# Mutational analysis of a minibinder against an FkbM family methyltransferase

The starting design was a largely helical, 74-residue minibinder, modelled against the N-terminal strands and a neighbouring helix of an FkbM family methyltransferase from Roseobacteraceae. All structures and binding outcomes described here were predicted by computer, not measured.

Target sequence: MTPSFPHTICCNEHGFYCVPDEFAQKVVPGVLAKGQVYEPRTLNLLRRKAGSGDVVSGGAFVGDFFPALASGLADGAVLWSFEPHPLSFAAAQHTIALNGLDNVRLANVAVGDSRGVLPLEIYDHARQLPAAAASRLVAKGGGEGYVDVEVTRIDDLVPAERRVSILHLDIEGFEQKALTGAARLIRDNAPLIVLEAPTPRRAALYLDQLQAMVPEHGYVLGGALEANSFYVPTA

Starting design: MERYTFRTFSDEELREFIEINKLVRELLPVLSVEETIEEVKKKFGSAEMSDHIEEIVEQNQRILERRRRRRRRR

Structure prediction before any mutation:
């Protein structure tokens, strides 16, 4: 049973969202509280490029991309998502229920290059605030401010028979490991890949990885929107 | 006037909101906004969220109309 938590229901042009009050001072909750859309240019790109395929998009946080993405999918297509943070996961489940989204598959896991358990940093000790959407996996952690979370591979979450047109990741520094864990999905589908990349160096690093992993797809860096770099297959 | 936030404090309030939204999504395709409000009030008029029913219906109507425009453009 998911624990009860204080929350606010927000809405915007795409639907309704469950936002934990604990996170109210963070960027995404602030945008939602104003009735606005977080990262609207990225979201519009994902909606335009989904076509008839499934979309993989995560971390989910509170499911702020779910109403817009799920409502734009073709019949029979699925939005696959994941969120390791237990409070964010519970909020995202409520966001799904609030909007009646029957084409979203949300898992309470982090994604990486293998299966296991790792600590997730859920409290920002330097700022003395919840980390919220900035929660990140660490190699060692324990005690207050950390929670152990399941880690799996995207290839273990998305069945091999699915046709996937978009792989979108914003997971606070685990993108390279998640890409390794999605090698089959990427090889089989040549999806548009969209990765949060805070610097041009990071964006180039992801391109190098994709070119090494799947040279047959000819990925190029097509640009960036709202600090999300997008990678286009050319072959 | 458009409302962007609804504050809830209990599992019952959240469950009521989810059930109200579900009924509204079922009714708006076949009833007017005014008829939908009246039907929702019959079922949820004494619920914790009852003061929000009109706003909930109106927001769902805006969402439905936006989705209809996107579908027509595809």
């Amino acid at each position: 049973m998911t624990p009860s938590f204080p929350h606010t229901i927000c809405c915007n042009e795409h639907g309704f969202y469950c936002v934990p009050d604990e996170f109210a001072q963070k960027v995404v909750p602030g945008v939602l509280a104003k009735g606005q859309v977080y990262e609207p240019r990225t979201l519009n790109l994902l909606r335009r490029k989904a076509g008839s395929g499934d979309v993989v998009s995560g971390g989910a946080f509170v499911g702020d991309f779910f109403p817009a993405l799920a409502s734009g999918l073709a019949d029979g297509a699925v939005l696959w998502s994941f969120e390791p943070h237990p409070l964010s996961f519970a909020a995202a489940q409520h966001t799904i229920a609030l909007n009646g989204l029957d084409n979203v598959r949300l898992a309470n896991v982090a994604v990486g290059d293998s299966r296991g358990v790792l600590p997730l940093e859920i409290y920002d000790h330097a700022r003395q605030l919840p980390a919220a959407a900035a929660s990140r996996l660490v190699a060692k952690g324990g005690g207050e401010g950390y929670v152990d979370v399941e880690v799996t591979r995207i290839d273990d979450l998305v069945p091999a028979e699915r046709r996937v047109s978009i792989l979108h990741l914003d997971i606070e520094g685990f993108e390279q490991k998640a890409l390794t864990g999605a090698a089959r999905l990427i090889r089989d589908n040549a999806p548009l890949i969209v990765l949060e990349a805070p610097t041009p160096r990071r964006a180039a690093l992801y391109l190098d990885q994709l070119q090494a992993m799947v040279p047959e797809h000819g990925y190029v860096l097509g640009g960036a929107l709202e600090a999300n770099s997008f990678y286009v297959p050319t072959a | 006037m458009e409302r962007y936030t609804f504050r809830t404090f209990s599992d019952e309030e959240l469950r009521e909101f989810i059930e109200i939204n579900k009924l509204v999504r079922e009714l708006l395709p076949v009833l007017s906004v005014e008829e939908t409000i009246e039907e929702v009030k019959k079922k949820f008029g004494s619920a914790e969220m009852s003061d929000h029913i009109e706003e909930i219906v109106e927001q769902n109507q805006r969402i439905l109309e936006r989705r209809r425009r996107r579908r027509r453009r595809r």

The binder's N-terminal loop ran alongside a target strand, with Y4 and F6 forming backbone hydrogen bonds to target C11 and I9. In helix 1, L14, F17 and I18 gathered around target L98, whose backbone accepted hydrogen bonds from binder N21 and R25. Helix 3 covered the target segment from C11 to F16.

Each design was compared with the parent sequence, meaning the best design up to that point. All mutations were in the binder.

## R3A

Binder R3, in the N-terminal loop, only grazed target C11. Its replacement with alanine was predicted to be tolerated, without benefit, and was not kept. A3 lay against target K34 and binder M1 reached target N12 and E13, while binder Y4 left target K34 and G35. The loop apparently exchanged contacts of similar value.

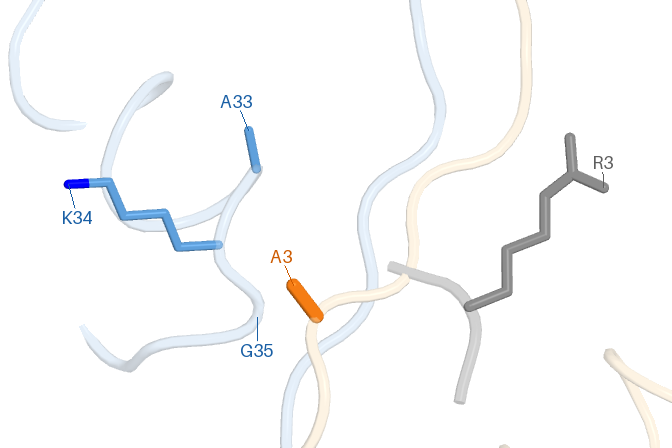
R3A beside target A33, K34 and G35, with the old side chain in gray, the new one in orange and target residues in blue. In every panel, a dashed line is a polar contact in that particular model; a bond that most other predictions lack is treated as absent in the text.

## S10I + N21F + Q59M

Loop residue S10 brushed target H7. N21 in helix 1 and Q59 in helix 3 both rested on target F16, and hydrogen-bonded to the target backbone at L98 and N12, respectively. The combination was predicted to be severely damaging, and no reliable binding pose emerged. Removing the amides probably cost their hydrogen bonds, although this design could not separate the mutations.

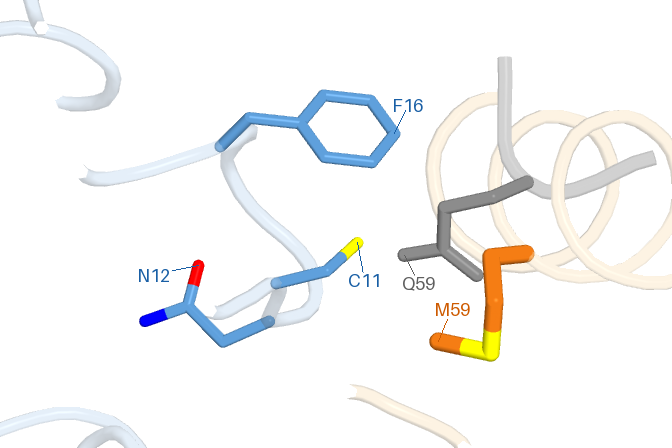
Q59M with target C11, N12 and F16.

## F17W

F17, in helix 1, sat in the hydrophobic patch formed by target I9, F16 and L98. Tryptophan was predicted to destabilize the complex greatly. W17 met the same residues, but the N-terminal loop's pairing changed: binder Y4 lost its backbone hydrogen bond to target C11, and binder F9 gained one to target H7. The larger ring may have fitted only by disturbing the adjacent loop.

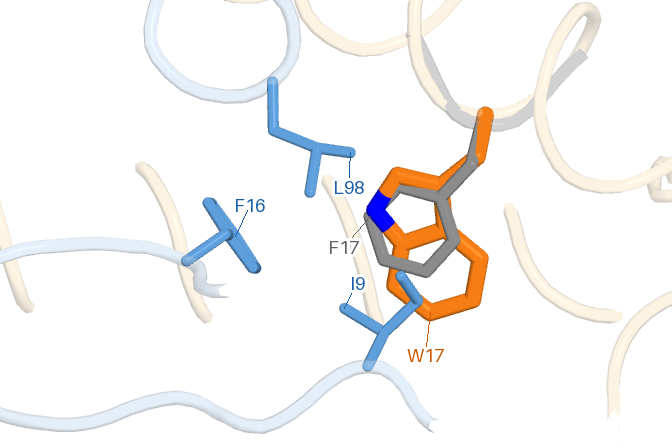
F17W with target I9, F16 and L98.

## D11H

Near the start of helix 1, D11 hydrogen-bonded to target S4. Histidine was expected neither to help nor to hurt, and the parent sequence was retained. H11 made only glancing contact with target S4 and H94, and binder Q59 lost its hydrogen bond to target N12. Neither the S4 bond nor the N12 bond therefore seemed essential.

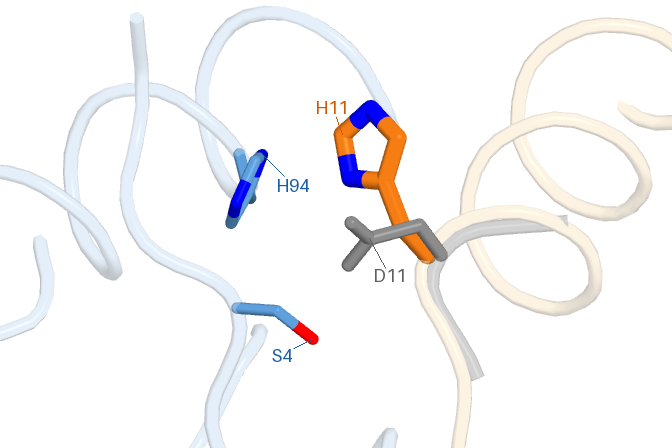
D11H with target S4 and H94.

## Y4M + I63Y + R66K

Besides its backbone pairing, Y4 touched target K34 and G35. In helix 3, I63 covered target H14, G15 and F16, and R66 formed a salt bridge with target E13. Together, these mutations were expected to hurt badly. The binder could not be placed with confidence. Tyrosine may have been too bulky for the close approach at target G15, but it was not tested alone.

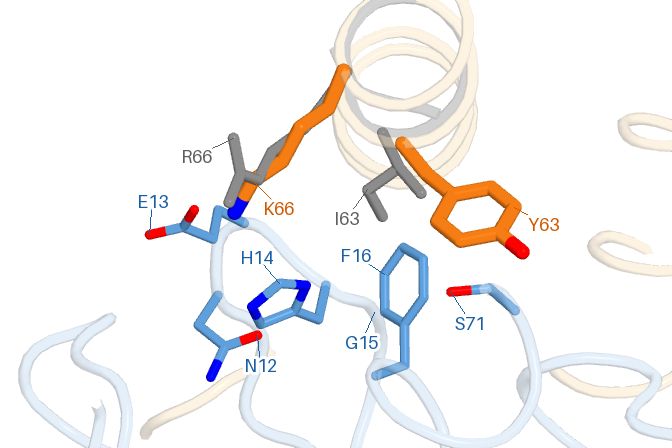
I63Y + R66K with target N12 through F16 and S71.

## T5L + L14T + R25D

Loop residue T5 contacted target T8 and A33. In helix 1, L14 lay against target H7, H94 and L98, while R25 hydrogen-bonded to the backbone of that leucine. The design was predicted to destabilize the complex severely and gave no dependable pose. Threonine offers less hydrophobic surface than leucine, and aspartate cannot donate arginine's hydrogen bond, so either could have contributed.

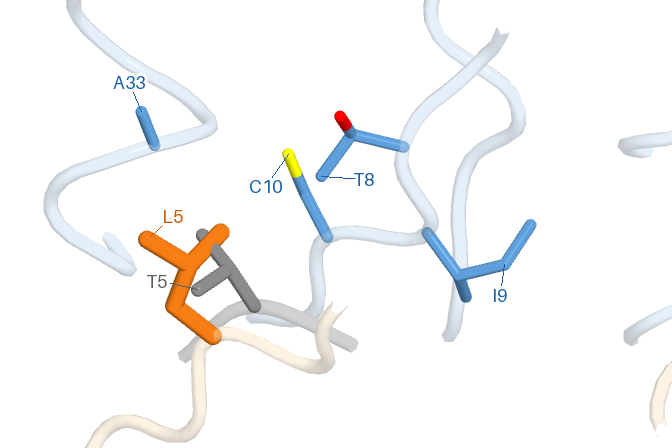
T5L with target T8, I9, C10 and A33.

## N21F

This mutation alone removed the helix 1 amide that touched target F16 and bonded to the backbone of target L98. It was predicted to be highly damaging, leaving no well-defined pose. N21F was thus sufficient to account for the earlier result with S10I + N21F + Q59M, though the other mutations were not cleared. The site probably needed a compact hydrogen-bond donor despite its hydrophobic surroundings.

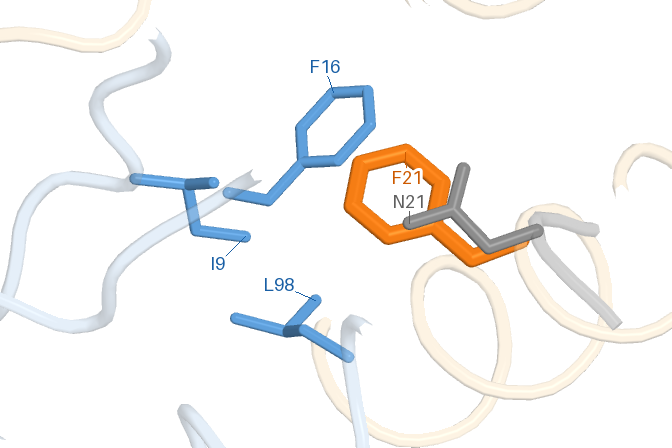
N21F with target I9, F16 and L98.

## T5A + R7Y + L14Y

In the loop, T5 rested on target T8 and A33, and R7 skimmed target H7, T8 and D21. Binder L14 contacted target H7, H94 and L98. The mutations were expected to hurt substantially. A5 kept only faint contacts, Y7 met target T8, and Y14 spread across target T2, P3, I9 and L98 while hydrogen-bonding to target H94. However, binder I18 left target A97, and binder N21 lost its bond to target L98. The larger residue at position 14 may have levered helix 1 away, although its effect was not isolated.

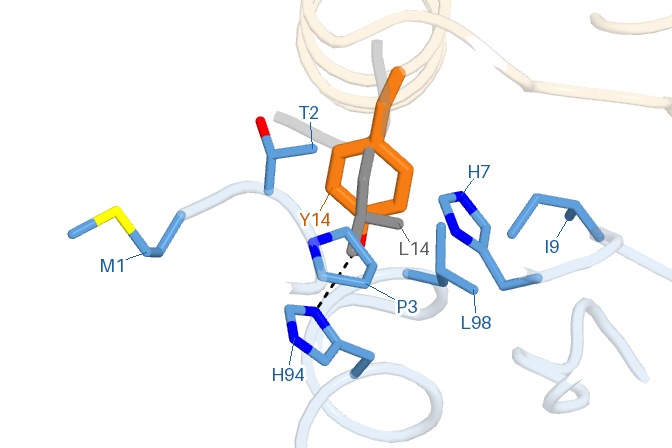
L14Y with target residues including T2, P3, I9, H94 and L98.

## Q59R

Q59, in helix 3, lay on target C11 and F16 and hydrogen-bonded to the backbone of target N12. Arginine was predicted to be advantageous, and this design became the parent sequence. R59 still contacted target C11 and F16, presumably through its aliphatic stem, but lacked the hydrogen bond. The contacts did not explain the gain.

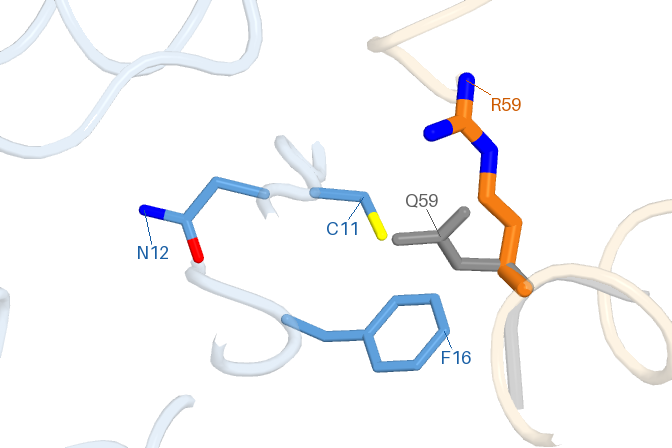
Q59R with target C11, N12 and F16.

## T5Q + T8N + R59N

Binder T5 touched target T8 and A33, binder T8 leaned on target H7, and R59 covered target C11 and F16. This set was predicted to destabilize the complex strongly. Q5 and N59 kept their predecessors' partners, whereas N8 nearly lost contact with target H7. Such small differences offered no clear reason for so large an effect.

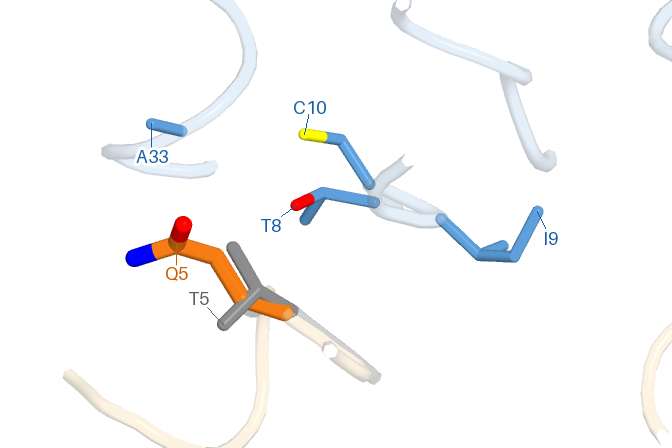
T5Q with target T8, I9, C10 and A33.

## R66A

R66, in helix 3, formed a salt bridge with target E13. Truncation to alanine was predicted to be tolerated but was not carried forward. A66 scarcely reached the glutamate. The salt bridge seemed dispensable, perhaps because binder R70 also paired with target E13 in the parent sequence.

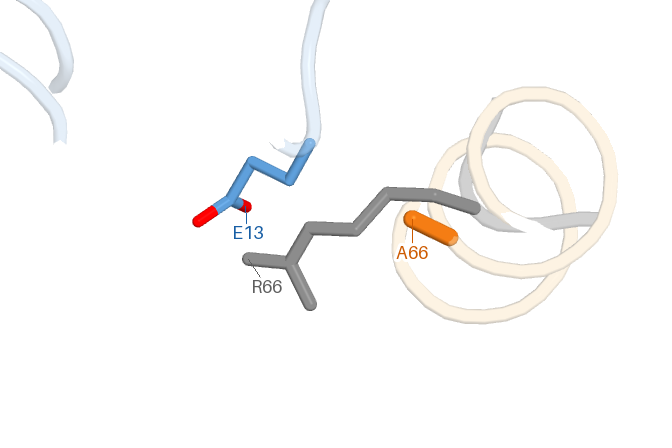
R66A with target E13.

## R7K

Loop residue R7 had only marginal contact with target H7. Lysine was predicted to leave the stability of the complex about the same, and the parent sequence stood. K7 formed a salt bridge with target D21, while that between binder R70 and target E13 disappeared. These changes may have cancelled, or both may have mattered little.

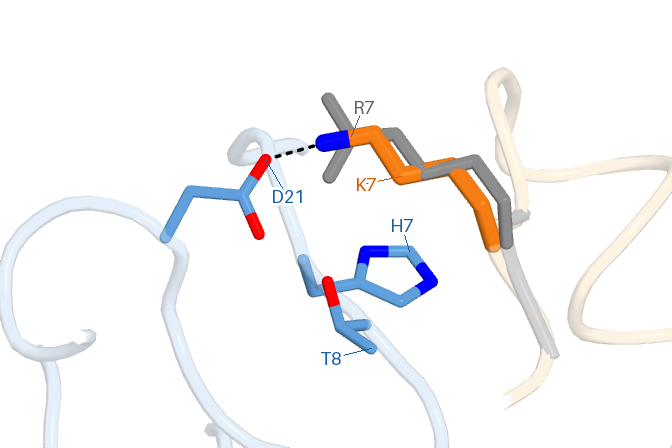
R7K with target H7, T8 and D21.

## F17V + R59K + R70N

F17 occupied the patch of target I9, F16 and L98, and R59 contacted target C11 and F16. R70, late in helix 3, paired with target E13 but lay near the like-charged target R47. The combination was predicted to be very damaging, and no convincing pose was found. Valine, small and poorly suited to helices, may have left the patch underfilled, but the other mutations could also have been responsible.

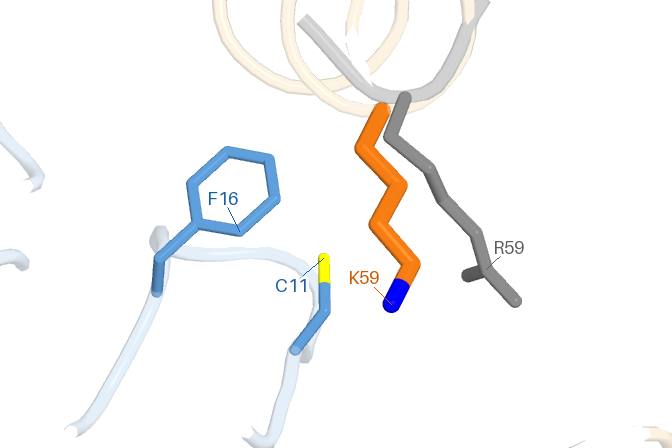
R59K with target C11 and F16.

## R3F + T8N + R59N

In the parent sequence, R3 had no persistent target contact, T8 touched target H7, and R59 lay on target C11 and F16. The design was predicted to stabilize the complex, and all three mutations were carried forward. F3 settled against target C11, N12 and E13, N8 only brushed target H7, and N59 retained the arginine's partners. Binder I63 gained contact with target C11 and E13, while binder Y4 lost its backbone pairing and its contacts with target K34 and G35.

T8N + R59N had fared much worse alongside T5Q, so the difference lay in gaining F3, keeping T5, or both. Aromatic packing by F3 was a plausible cause, but R3F was never examined alone.

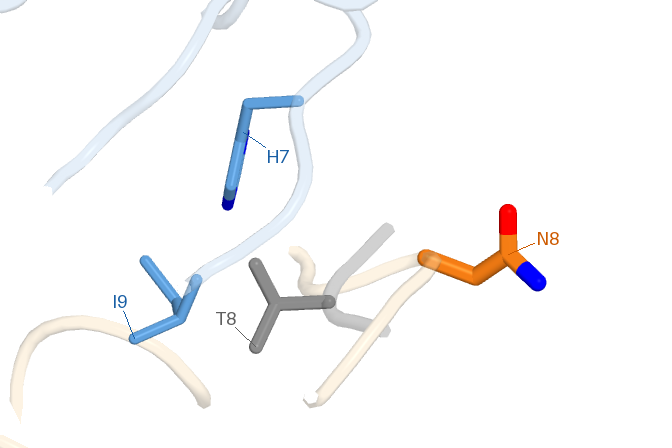
T8N with target H7 and I9.

## F17M

F17 still rested on target I9, F16 and L98. Methionine was predicted to be tolerated, with no gain, so phenylalanine stayed. M17 reached the same residues. A flexible hydrophobic chain of similar size apparently served as well as the ring, suggesting that fit mattered more than aromaticity.

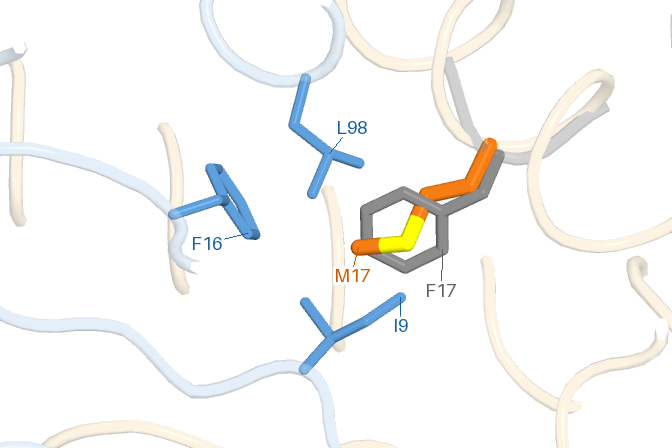
F17M with target I9, F16 and L98.

## D11P

In this parent sequence, D11 only skirted target T2 and S4. Proline was expected to make little difference to binding and was not adopted. P11 contacted target T2. Proline is often accommodated in the first turn of a helix, and this result, like that for histidine, suggested a peripheral position.

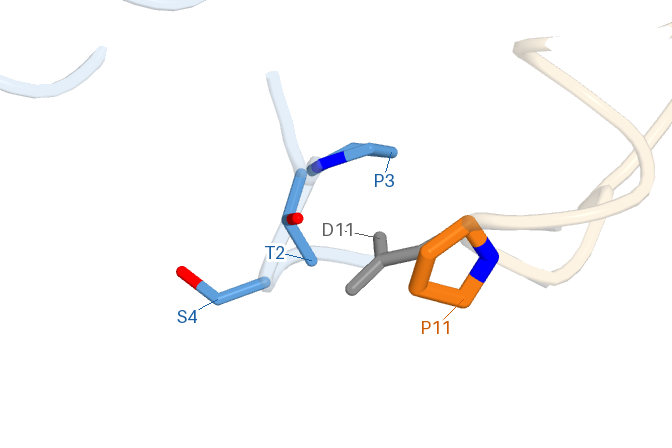
D11P with target T2, P3 and S4.

## N59V

N59, in helix 3, lay against target C11 and F16. Valine was expected to hurt binding greatly. V59 kept those partners, but binder I63 shifted from target C11 and E13 toward target H14, and binder N21 lost its hydrogen bond to target L98. Unlike glutamine, arginine and asparagine, valine branches next to the backbone, which may have altered how the helices were seated.

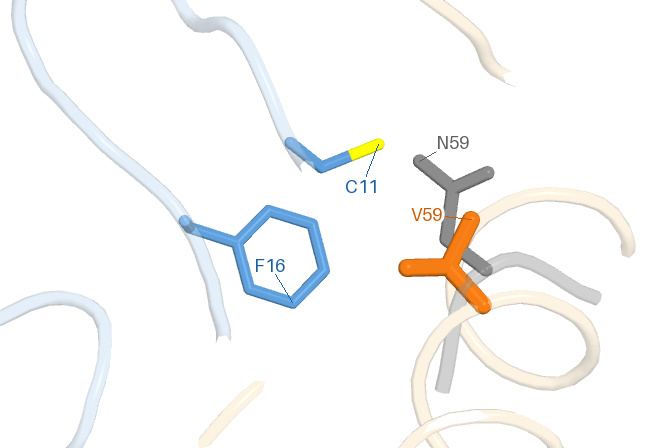
N59V with target C11 and F16.

## The final design: R3F + T8N + Q59N

The best design overall carried R3F + T8N + Q59N relative to the start, with position 59 having passed through arginine. It was predicted to form a far more stable complex than the starting design, and its interface was modelled with confidence.

Final sequence: MEFYTFRNFSDEELREFIEINKLVRELLPVLSVEETIEEVKKKFGSAEMSDHIEEIVENNQRILERRRRRRRRR

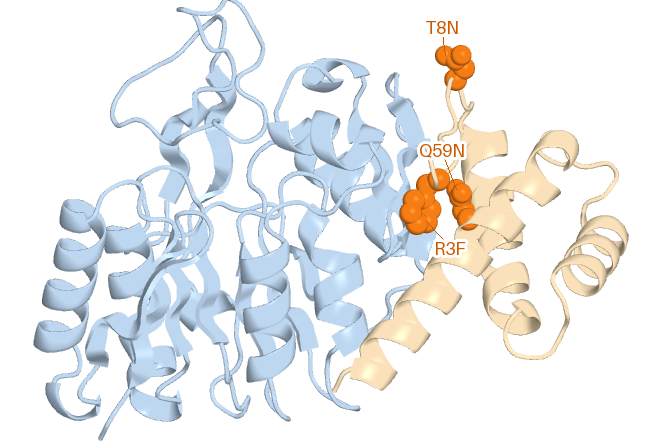
The whole final complex, with the target in pale blue, the binder in pale orange and side chains that differ from the start as orange spheres.

## What the predictions favored

The predictions favored a binder that covered target I9, F16 and L98 with well-fitted hydrophobic side chains while hydrogen-bonding to the nearby backbone. In helix 1, this meant phenylalanine or methionine at position 17, flanked by L14 and I18, with N21 and R25 as donors to target L98. In helix 3, I63 covered target G15 and F16, and position 59 suited a polar residue without a β-branch, such as arginine or, in the final background, asparagine. In the loop, F6 paired with the backbone of target I9, and the best design placed the aromatic F3 against target C11 to E13.

Binder positions 7, 11 and 66 accepted the single mutations tried, and adding or removing a peripheral salt bridge changed little. The clearest changes to avoid were tryptophan at 17, phenylalanine at 21 and valine at 59. Replacements at 14, 25 and 63, and valine at 17, also warranted caution, although they were disfavored only in combination with other mutations.